Antibody Fv design against a Clostridium IrrE N-terminal-like domain-containing protein

A phenylalanine at the very end of the target sequence is the most distinctive residue of this site, offering an aromatic ring on a loop beside a patch of strands. The target is an IrrE N-terminal-like domain-containing protein from Clostridium, and the binder is an antibody Fv.

Target sequence: MNIKQEKRARNWAYEKLIGIVELINAYKKGVQDKHELADYLGVTEVFLEEAISYYHSKYGVNYRIDNYVVYFDPLAILEIF

Starting Fv: VH: QVQLQQSGAELVKPGASVKLSCKASGYTFTDYPIYWVKQRPGQGLEWIGEIDPKDGKTNFNEKFKSKATLTVDKSSSTAYMQLSSLTSEDSAVYYCTRPGTKNYWGQGTLVTVSA VL: DIQMTQSPASLSVSVGETVTITCRASENIMYRLAWYQQKQGKSPQLLVYAAQILADGVPSRFSGSGSGTQYSLKINSLQSEDFGSYYCQHNTRGTSTFGGGTKLEIK

Here is the predicted structure of the unmutated complex.
Amino acid sequence: MNIKQEKRARNWAYEKLIGIVELINAYKKGVQDKHELADYLGVTEVFLEEAISYYHSKYGVNYRIDNYVVYFDPLAILEIF
Amino acid sequence: QVQLQQSGAELVKPGASVKLSCKASGYTFTDYPIYWVKQRPGQGLEWIGEIDPKDGKTNFNEKFKSKATLTVDKSSSTAYMQLSSLTSEDSAVYYCTRPGTKNYWGQGTLVTVSA
Amino acid sequence: DIQMTQSPASLSVSVGETVTITCRASENIMYRLAWYQQKQGKSPQLLVYAAQILADGVPSRFSGSGSGTQYSLKINSLQSEDFGSYYCQHNTRGTSTFGGGTKLEIK
């Protein structure tokens, strides 16, 4: 598998294992720090950090979905009315 | 259109109570909290507290816990704030506001406490 | 309760200048900060929510920034209609506090 295909597979894995909706679901359950979040999602902290960095490069500083705002650096989820 | 219509000005004596109203229209009243905010003449904004119209749950700035009582009437889509044991420090404009990405404020109610 | 320290308390500036107003929270509020403008005799109006997101209809010369405990509102190329009072407000689960305000006056 070449570098380009490995990157696509890796990006797919970020979105498959650490969806934006899953980040929001963790927030709803009171999960707040990175260690707890990695445990909740069933991933390593390193993989989680890489996925967040991937989302930051893909969406920019924040991402708005429904009544939520997700900031990527540092990671924060806000509920908006 | 979303609107918060507040009750008219009040002139009251020290030691009395007053009940202010905030009638909401143009949106589903139970979907958003109502905040209450105090502003003395020439002064800044002070958050008094909030009420969730769905279940009547309240949260208060500690400063106002013994001063203000918040209630709602779902059937009339109206929020109320009662201020008790009034002093001159309570003379202010009081706003109700509905927070959100679109943020709506009532026009304010002037309360004047005068002997 | 979380304390909000807003500065400066007042500012005298000319049209066309760039203005920065800051708010510092006594603890991390995780972007749960809004900025309001209040013109004399009027109700406050929302400028920025979630620390950095511009409210609908607000001119692009306004911007919010910051994270953690330190947040700023910036007004580029000040216009005559921008003078008035500005307030930050945190909304951290169950409670809220306004900053002390900034009076923005035209020099």
């Amino acid at each position: 598998m070449n570098i380009k295909q490995e990157k696509r597979a890796r990006n797919w894995a970020y979105e498959k294992l650490i969806g934006i909706v899953e980040l929001i679901n963790a927030y709803k359950k009171g999960v707040q720090d990175k260690h707890e979040l990695a445990d909740y999602l069933g991933v390593t902290e390193v993989f989680l950090e890489e996925a967040i960095s991937y989302y930051h490069s893909k969406y920019g500083v924040n991402y708005r979905i429904d009544n939520y705002v997700v900031y990527f650096d540092p990671l924060a989820i806000l509920e908006i009315f | 259109q979303v609107q918060l219509q507040q009750s008219g000005a009040e002139l009251v004596k020290p030691g009395a109570s007053v009940k202010l109203s905030c009638k909401a229209s143009g949106y589903t009243f139970t979907d958003y909290p109502i905040y209450w905010v105090k502003q003395r003449p020439g002064q800044g904004l002070e958050w008094i507290g909030e009420i969730d119209p769905k279940d009547g749950k309240t949260n208060f700035n500690e400063k106002f816990k013994s001063k203000a009582t918040l209630t709602v009437d779902k059937s009339s889509s109206t929020a109320y704030m009662q201020l008790s044991s009034l002093t001159s420090e309570d003379s202010a404009v009081y706003y109700c506001t509905r927070p959100g990405t679109k943020n709506y404020w009532g026009q304010g109610t002037l309360v004047t406490v005068s002997a | 309760d979380i304390q909000m320290t807003q500065s400066p308390a007042s500012l005298s500036v000319s049209v066309g200048e760039t203005v920065t107003i800051t708010c510092r929270a006594s603890e991390n509020i995780m972007y749960r900060l809004a900025w309001y403008q209040q013109k004399q005799g009027k109700s406050p109006q929302l400028l920025v929510y979630a620390a950095q997101i511009l409210a609908d209809g607000v001119p692009s010369r306004f911007s919010g920034s910051g994270s953690g405990t330190q947040y700023s509102l910036k007004i580029n190329s000040l216009q005559s209609e921008d003078f008035g009072s500005y307030y930050c407000q945190h909304n951290t689960r169950g409670t809220s506090t306004f900053g002390g305000g900034t009076k923005l006056e035209i020099k």

All structures and outcomes here are computed predictions, and none has been tested in the lab. Binder residues are marked VH or VL and numbered sequentially along each chain; unmarked residues are the target's.

At the start, VH Y32, VH P33 and VH P99 surround F81, and VH T101 rests on I80. VL CDR1 covers Y71, A76 and L78, while VL CDR2 and the framework residue VL Y49 meet R64, V69 and Y71. Each candidate is made from the parent, the best design so far, and compared with it.

1. VL Y31D with VL I53G is predicted to be strongly deleterious. In the parent, the tyrosine lies against Y71, A76 and L78 and hydrogen-bonds to the D73 backbone, while the isoleucine covers R64 and V69. The candidate cannot be placed reliably, but aspartate and glycine probably leave this largely nonpolar surface uncovered.

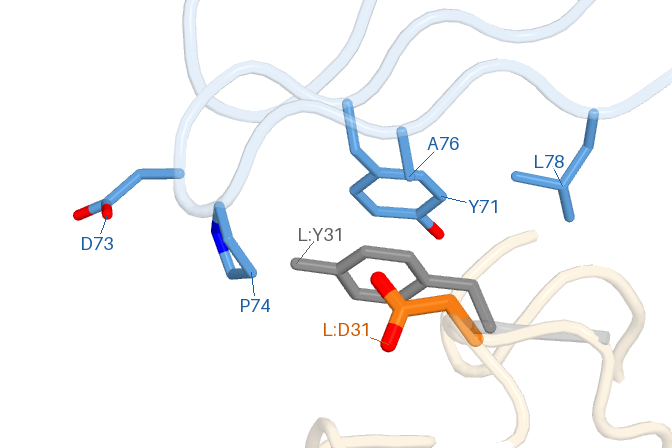
VL Y31D on the parent's pose, with the old side chain gray, the new one orange, and target residues including Y71, A76 and L78 blue. Each close-up shows one of several predicted models, with close polar atoms joined by dashes; the text counts only contacts that most of the models share.

2. With VH T101W and VL I53F, predicted affinity falls. Aromatic rings replace the threonine on I80 and the isoleucine on R64 and V69. The resulting binding mode is uncertain, and neither swap can be blamed alone.

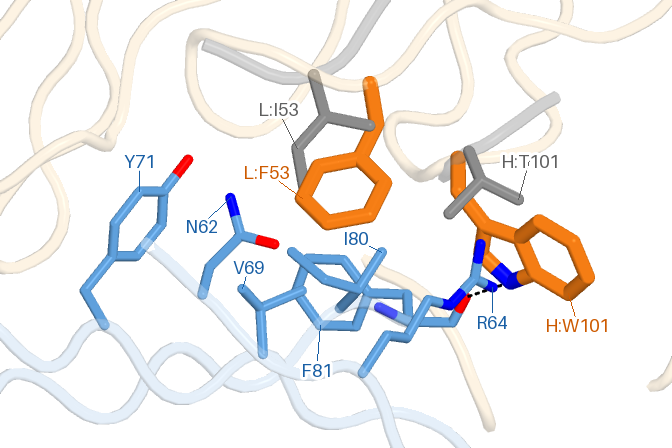
VL I53F and VH T101W with R64, V69, I80 and F81.

3. Pairing VH Y32R with VL I53T is expected to hurt. A charged side chain replaces the ring on F81, and a smaller, more polar one replaces the isoleucine on R64 and V69. Lost packing is plausible, though the new contacts cannot be read with confidence.

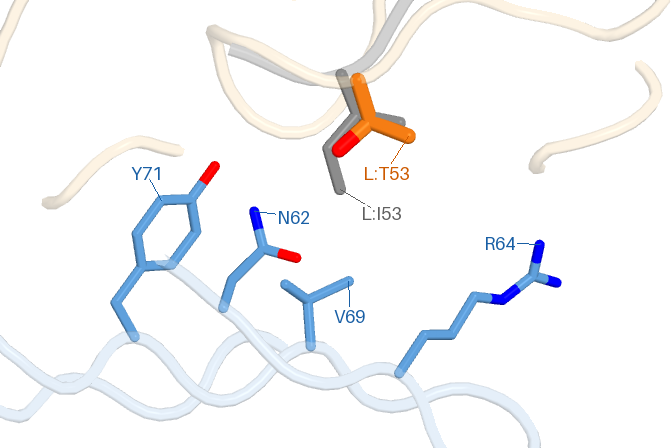
VL I53T with N62, R64, V69 and Y71.

4. VH P99E plus VL M30F is predicted to be deleterious. The parent's proline touches F81 and its methionine touches A76. No dependable pose emerges, so a charge beside F81 and a rigid ring beside A76 are only possible causes.

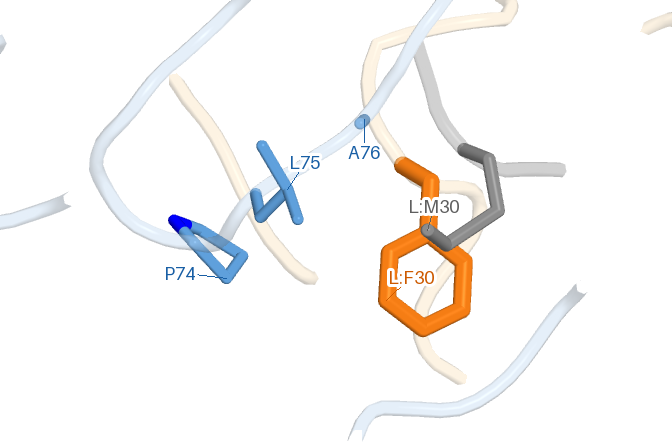
VL M30F beside P74, L75 and A76.

5. VH Y32P and VL M30I come together, and predicted affinity rises. Proline keeps the contact with F81, while isoleucine only grazes A76 and L78. Elsewhere, VH T101 gains a hydrogen bond to the F81 backbone and VL I53 reaches N62, but VH P33 leaves F81 and VL R32 loses its bonds to Y27 and the I77 backbone. This mixed exchange does not clearly explain the gain. The candidate becomes the parent.

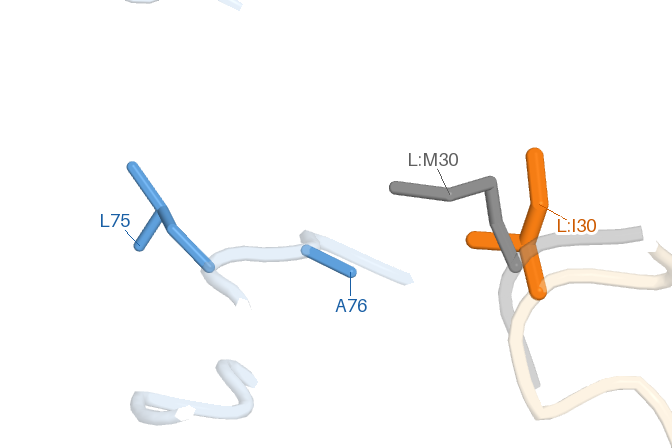
VL M30I beside L75 and A76.

6. The combination of VL I30W and VL A50Y is expected to hurt badly. The isoleucine contacts the target only lightly, but the alanine's backbone hydrogen-bonds to Y71. Two large rings may prevent that close approach, although there is no trustworthy pose to confirm it.

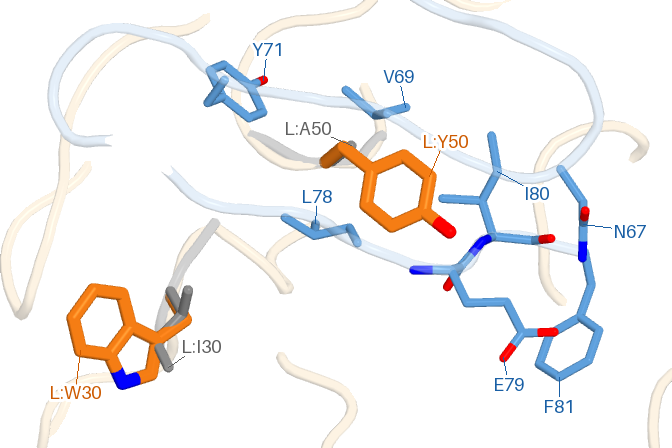
VL A50Y and VL I30W on the parent's pose, with V69, Y71, L78 and I80.

7. With VH P32M and VL R32G, predicted affinity falls steeply. The proline sits on F81, and the arginine brushes Y27, I77 and L78. Those light contacts hardly explain so large a loss, and the new ones are uncertain. Glycine may loosen the loop that carries VL Y31.

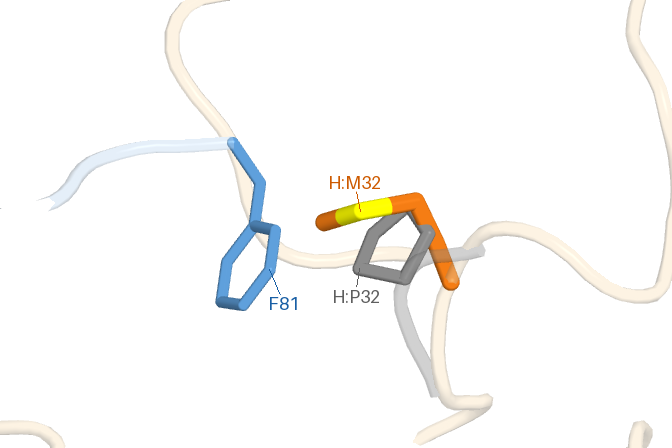
VH P32M on the parent's pose, next to F81.

8. VH P32F together with VL A50F is predicted to be highly deleterious. Rings replace the proline at F81 and the alanine at Y71, and the Fv has no well-defined placement. As in candidate 6, VL position 50 may lack room for a ring, but neither candidate isolates that swap.

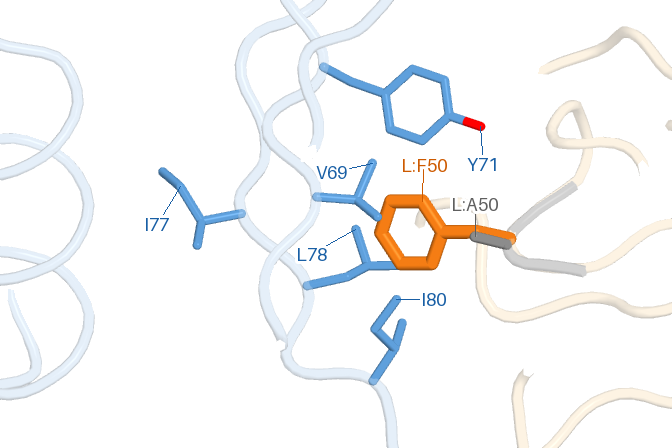
VL A50F on the parent's pose, with V69, Y71, L78 and I80.

9. VL A51V and VL I53R are jointly expected to hurt a great deal. In the parent, the alanine skims Y71 and the isoleucine lies on N62 and V69. The new arrangement is unclear; arginine might be repelled by nearby R64, or the branched valine might distort the CDR2 turn.

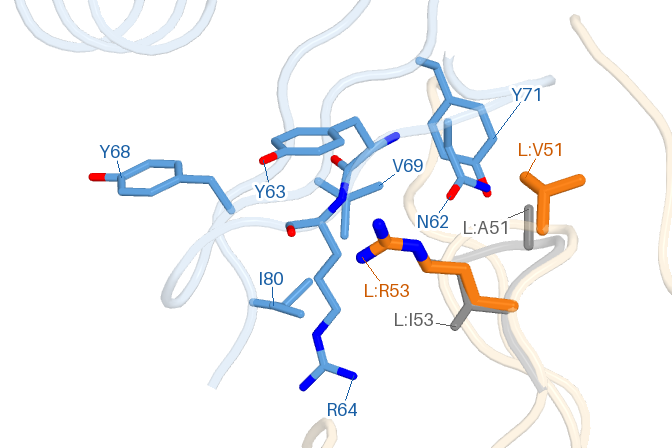
VL I53R and VL A51V on the parent's pose, with N62, R64, V69 and Y71.

10. VH G100A with VL Y49H is predicted to be neutral. Alanine meets F81 more fully than glycine does. Histidine rests on I80 but lacks the tyrosine's hydrogen bond to R64, and VL I53 slips off N62. Gains and losses may cancel, and the parent is kept.

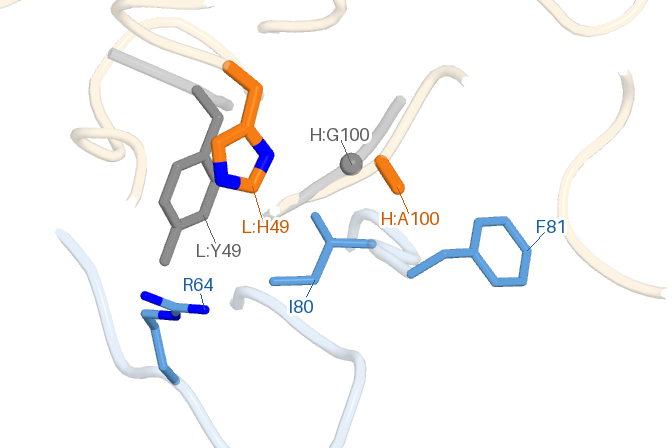
VL Y49H and VH G100A with R64, I80 and F81.

11. With VL Y31L alone, predicted affinity falls sharply. Tyrosine spans Y71, A76 and L78 and bonds to the D73 backbone, whereas the leucine candidate cannot be positioned reliably. Nonpolar character is apparently not enough here: the ring's breadth, its hydroxyl or both seem to matter, which also fits candidate 1.

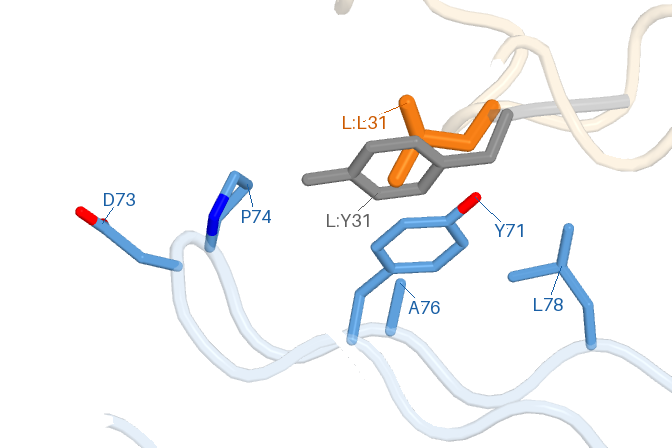
VL Y31L with Y71, D73, P74, A76 and L78.

12. VL Q52Y leaves predicted affinity about where it is. Tyrosine stays against Y71 and adds V61, but this position's backbone hydrogen bond to Y71 disappears, as does the contact of VL I53 with N62. The added surface seems only to offset those losses, and the swap is not carried forward.

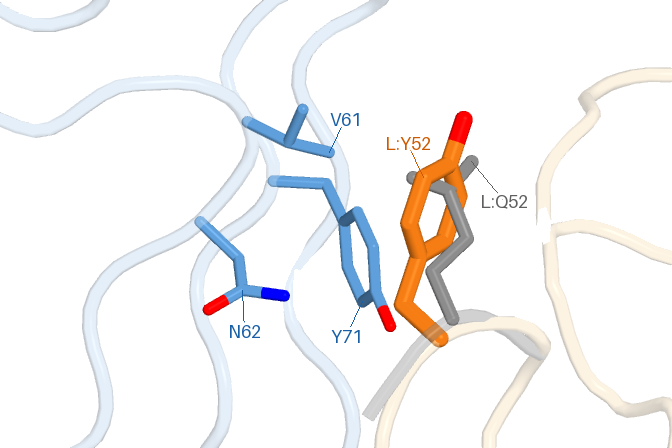
VL Q52Y with V61, N62 and Y71.

13. VH T101W plus VL I53N is expected to help. Tryptophan keeps I80 and a hydrogen bond to the F81 backbone, and extends to R64, whose long side chain suits a broad ring. Asparagine trades packing on N62 and V69 for a hydrogen bond to N62. New packing joins VH P33 to F81, VL R32 to L78 and VL Y49 to R64, while VL Y31 loses its bond to D73. Candidate 2 has the same tryptophan, so its partner swap or the parent appears to matter. Both swaps are carried forward.

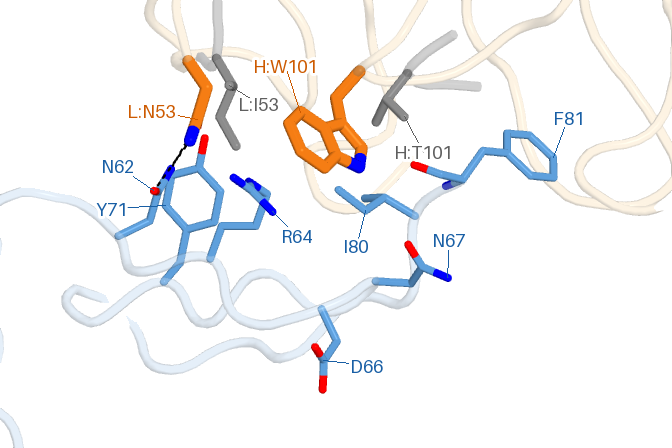
VH T101W and VL I53N with N62, R64, I80 and F81.

14. VH P32H combined with VH K102N is predicted to be strongly deleterious. Histidine only brushes F81, where proline sits against it, and neither residue at VH position 102 steadily touches the target. VH W101 picks up D66 and N67 but loses its bond to the F81 backbone, and VL Y49 leaves I80. This suggests a looser hold on the target's tail.

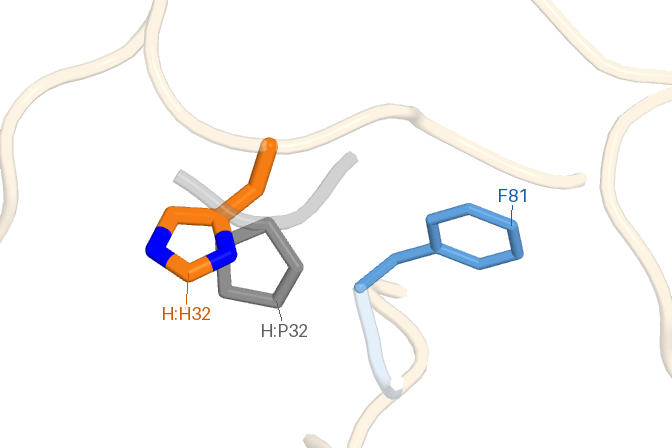
VH P32H beside F81.

15. VH P32H on its own is expected to hurt. The proline's contact with F81 goes, along with the bond from VH W101 to the F81 backbone. The loss is smaller than in candidate 14, implying that VH K102N adds harm there, perhaps through the shape of CDR3.

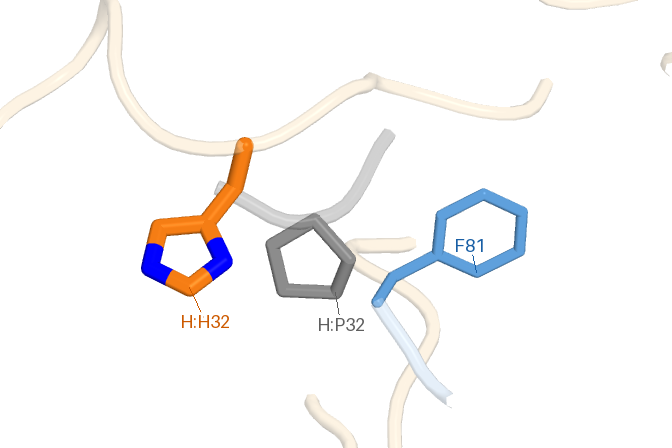
The VH P32H swap with F81.

16. With VH Y35D, predicted affinity falls. Tyrosine makes only glancing contact with F81, and aspartate has no steady contact at all. That small change explains little; the ring may support the pocket around F81, where a charge would be poorly suited.

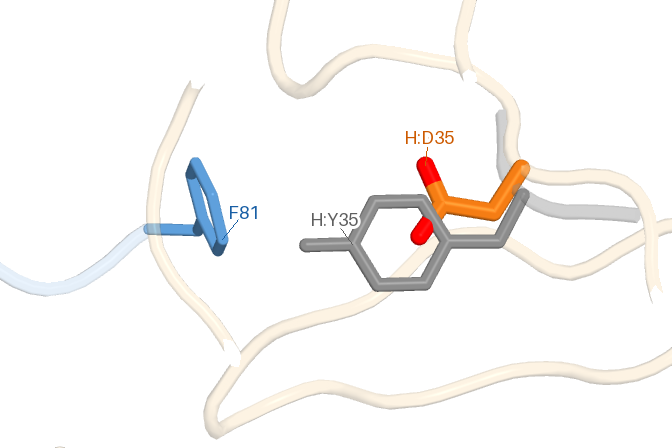
VH Y35D next to F81.

17. VH G100Y and VL Y49N together are expected to hurt severely. The parent's glycine lies at the edge of F81, and its tyrosine covers R64 and I80 and hydrogen-bonds to R64. Without a credible pose, crowding at F81 and too short a reach to R64 remain inferences, though both fit the tolerance of milder swaps in candidate 10.

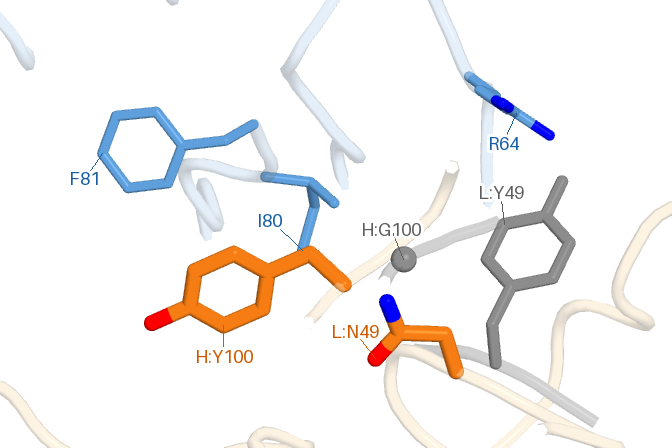
VL Y49N and VH G100Y with R64, I80 and F81.

18. VL N91K is predicted to be beneficial. Asparagine scarcely reaches F81, while lysine lies against it, probably using its long aliphatic stem. VH G100 gains a backbone-to-backbone hydrogen bond with F81, and VH W101 contacts N67 and bonds to it through its own backbone. In exchange, VH P32 and VH P33 leave F81, and VH W101 loses its bond to that residue. This candidate becomes the parent.

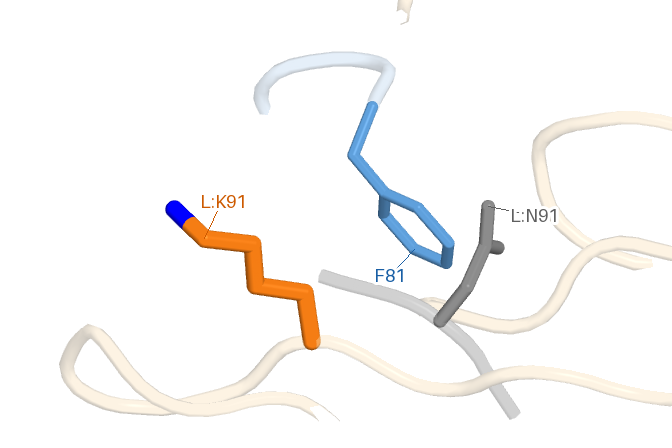
VL N91K beside F81.

The best design overall is candidate 18, carrying VH Y32P, VH T101W, VL M30I, VL I53N and VL N91K. Its predicted affinity is far above that of the starting Fv, and its interface is modelled with moderate confidence.

Final Fv: VH: QVQLQQSGAELVKPGASVKLSCKASGYTFTDPPIYWVKQRPGQGLEWIGEIDPKDGKTNFNEKFKSKATLTVDKSSSTAYMQLSSLTSEDSAVYYCTRPGWKNYWGQGTLVTVSA VL: DIQMTQSPASLSVSVGETVTITCRASENIIYRLAWYQQKQGKSPQLLVYAAQNLADGVPSRFSGSGSGTQYSLKINSLQSEDFGSYYCQHKTRGTSTFGGGTKLEIK

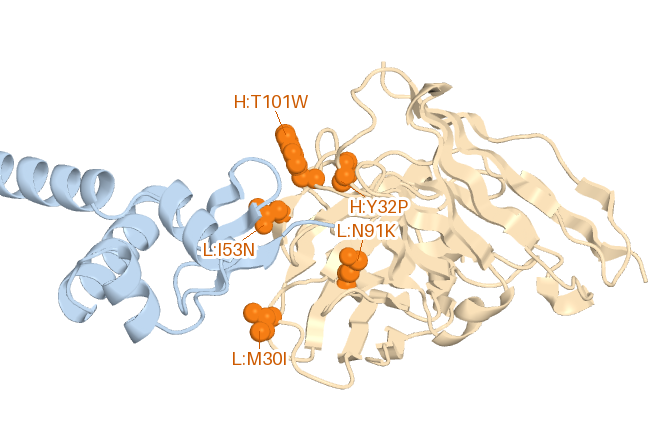
The whole final complex, with the target pale blue, the binder pale orange and side chains that differ from the start as orange spheres.

The predictions favor a binder that encloses F81 and covers the adjoining strands. In the final model, VH P99, VL A34, VL Q89 and VL K91 surround the phenylalanine, and VH G100 bonds to its backbone. Lysine is preferred to the shorter asparagine at VL position 91, and VH position 100 appears to suit a small residue. Aromatic side chains at VH W101 and VL Y49 cover R64 and I80.

On the strands, the predictions favor VL Y31 across Y71, A76 and L78, with VL R32 reaching L78 and the I77 backbone. A small VL A50 fits against V69 and bonds to Y71 through its backbone, and VL N53 supplies a polar partner for N62. VL position 52 accepts glutamine or tyrosine against Y71.

Single swaps argue against leucine at VL position 31, histidine at VH position 32 and aspartate at VH position 35. Paired swaps caution, less decisively, against rings at VL position 50 or VH position 100, glycine at VL position 32, arginine at VL position 53 and asparagine at VL position 49 or VH position 102.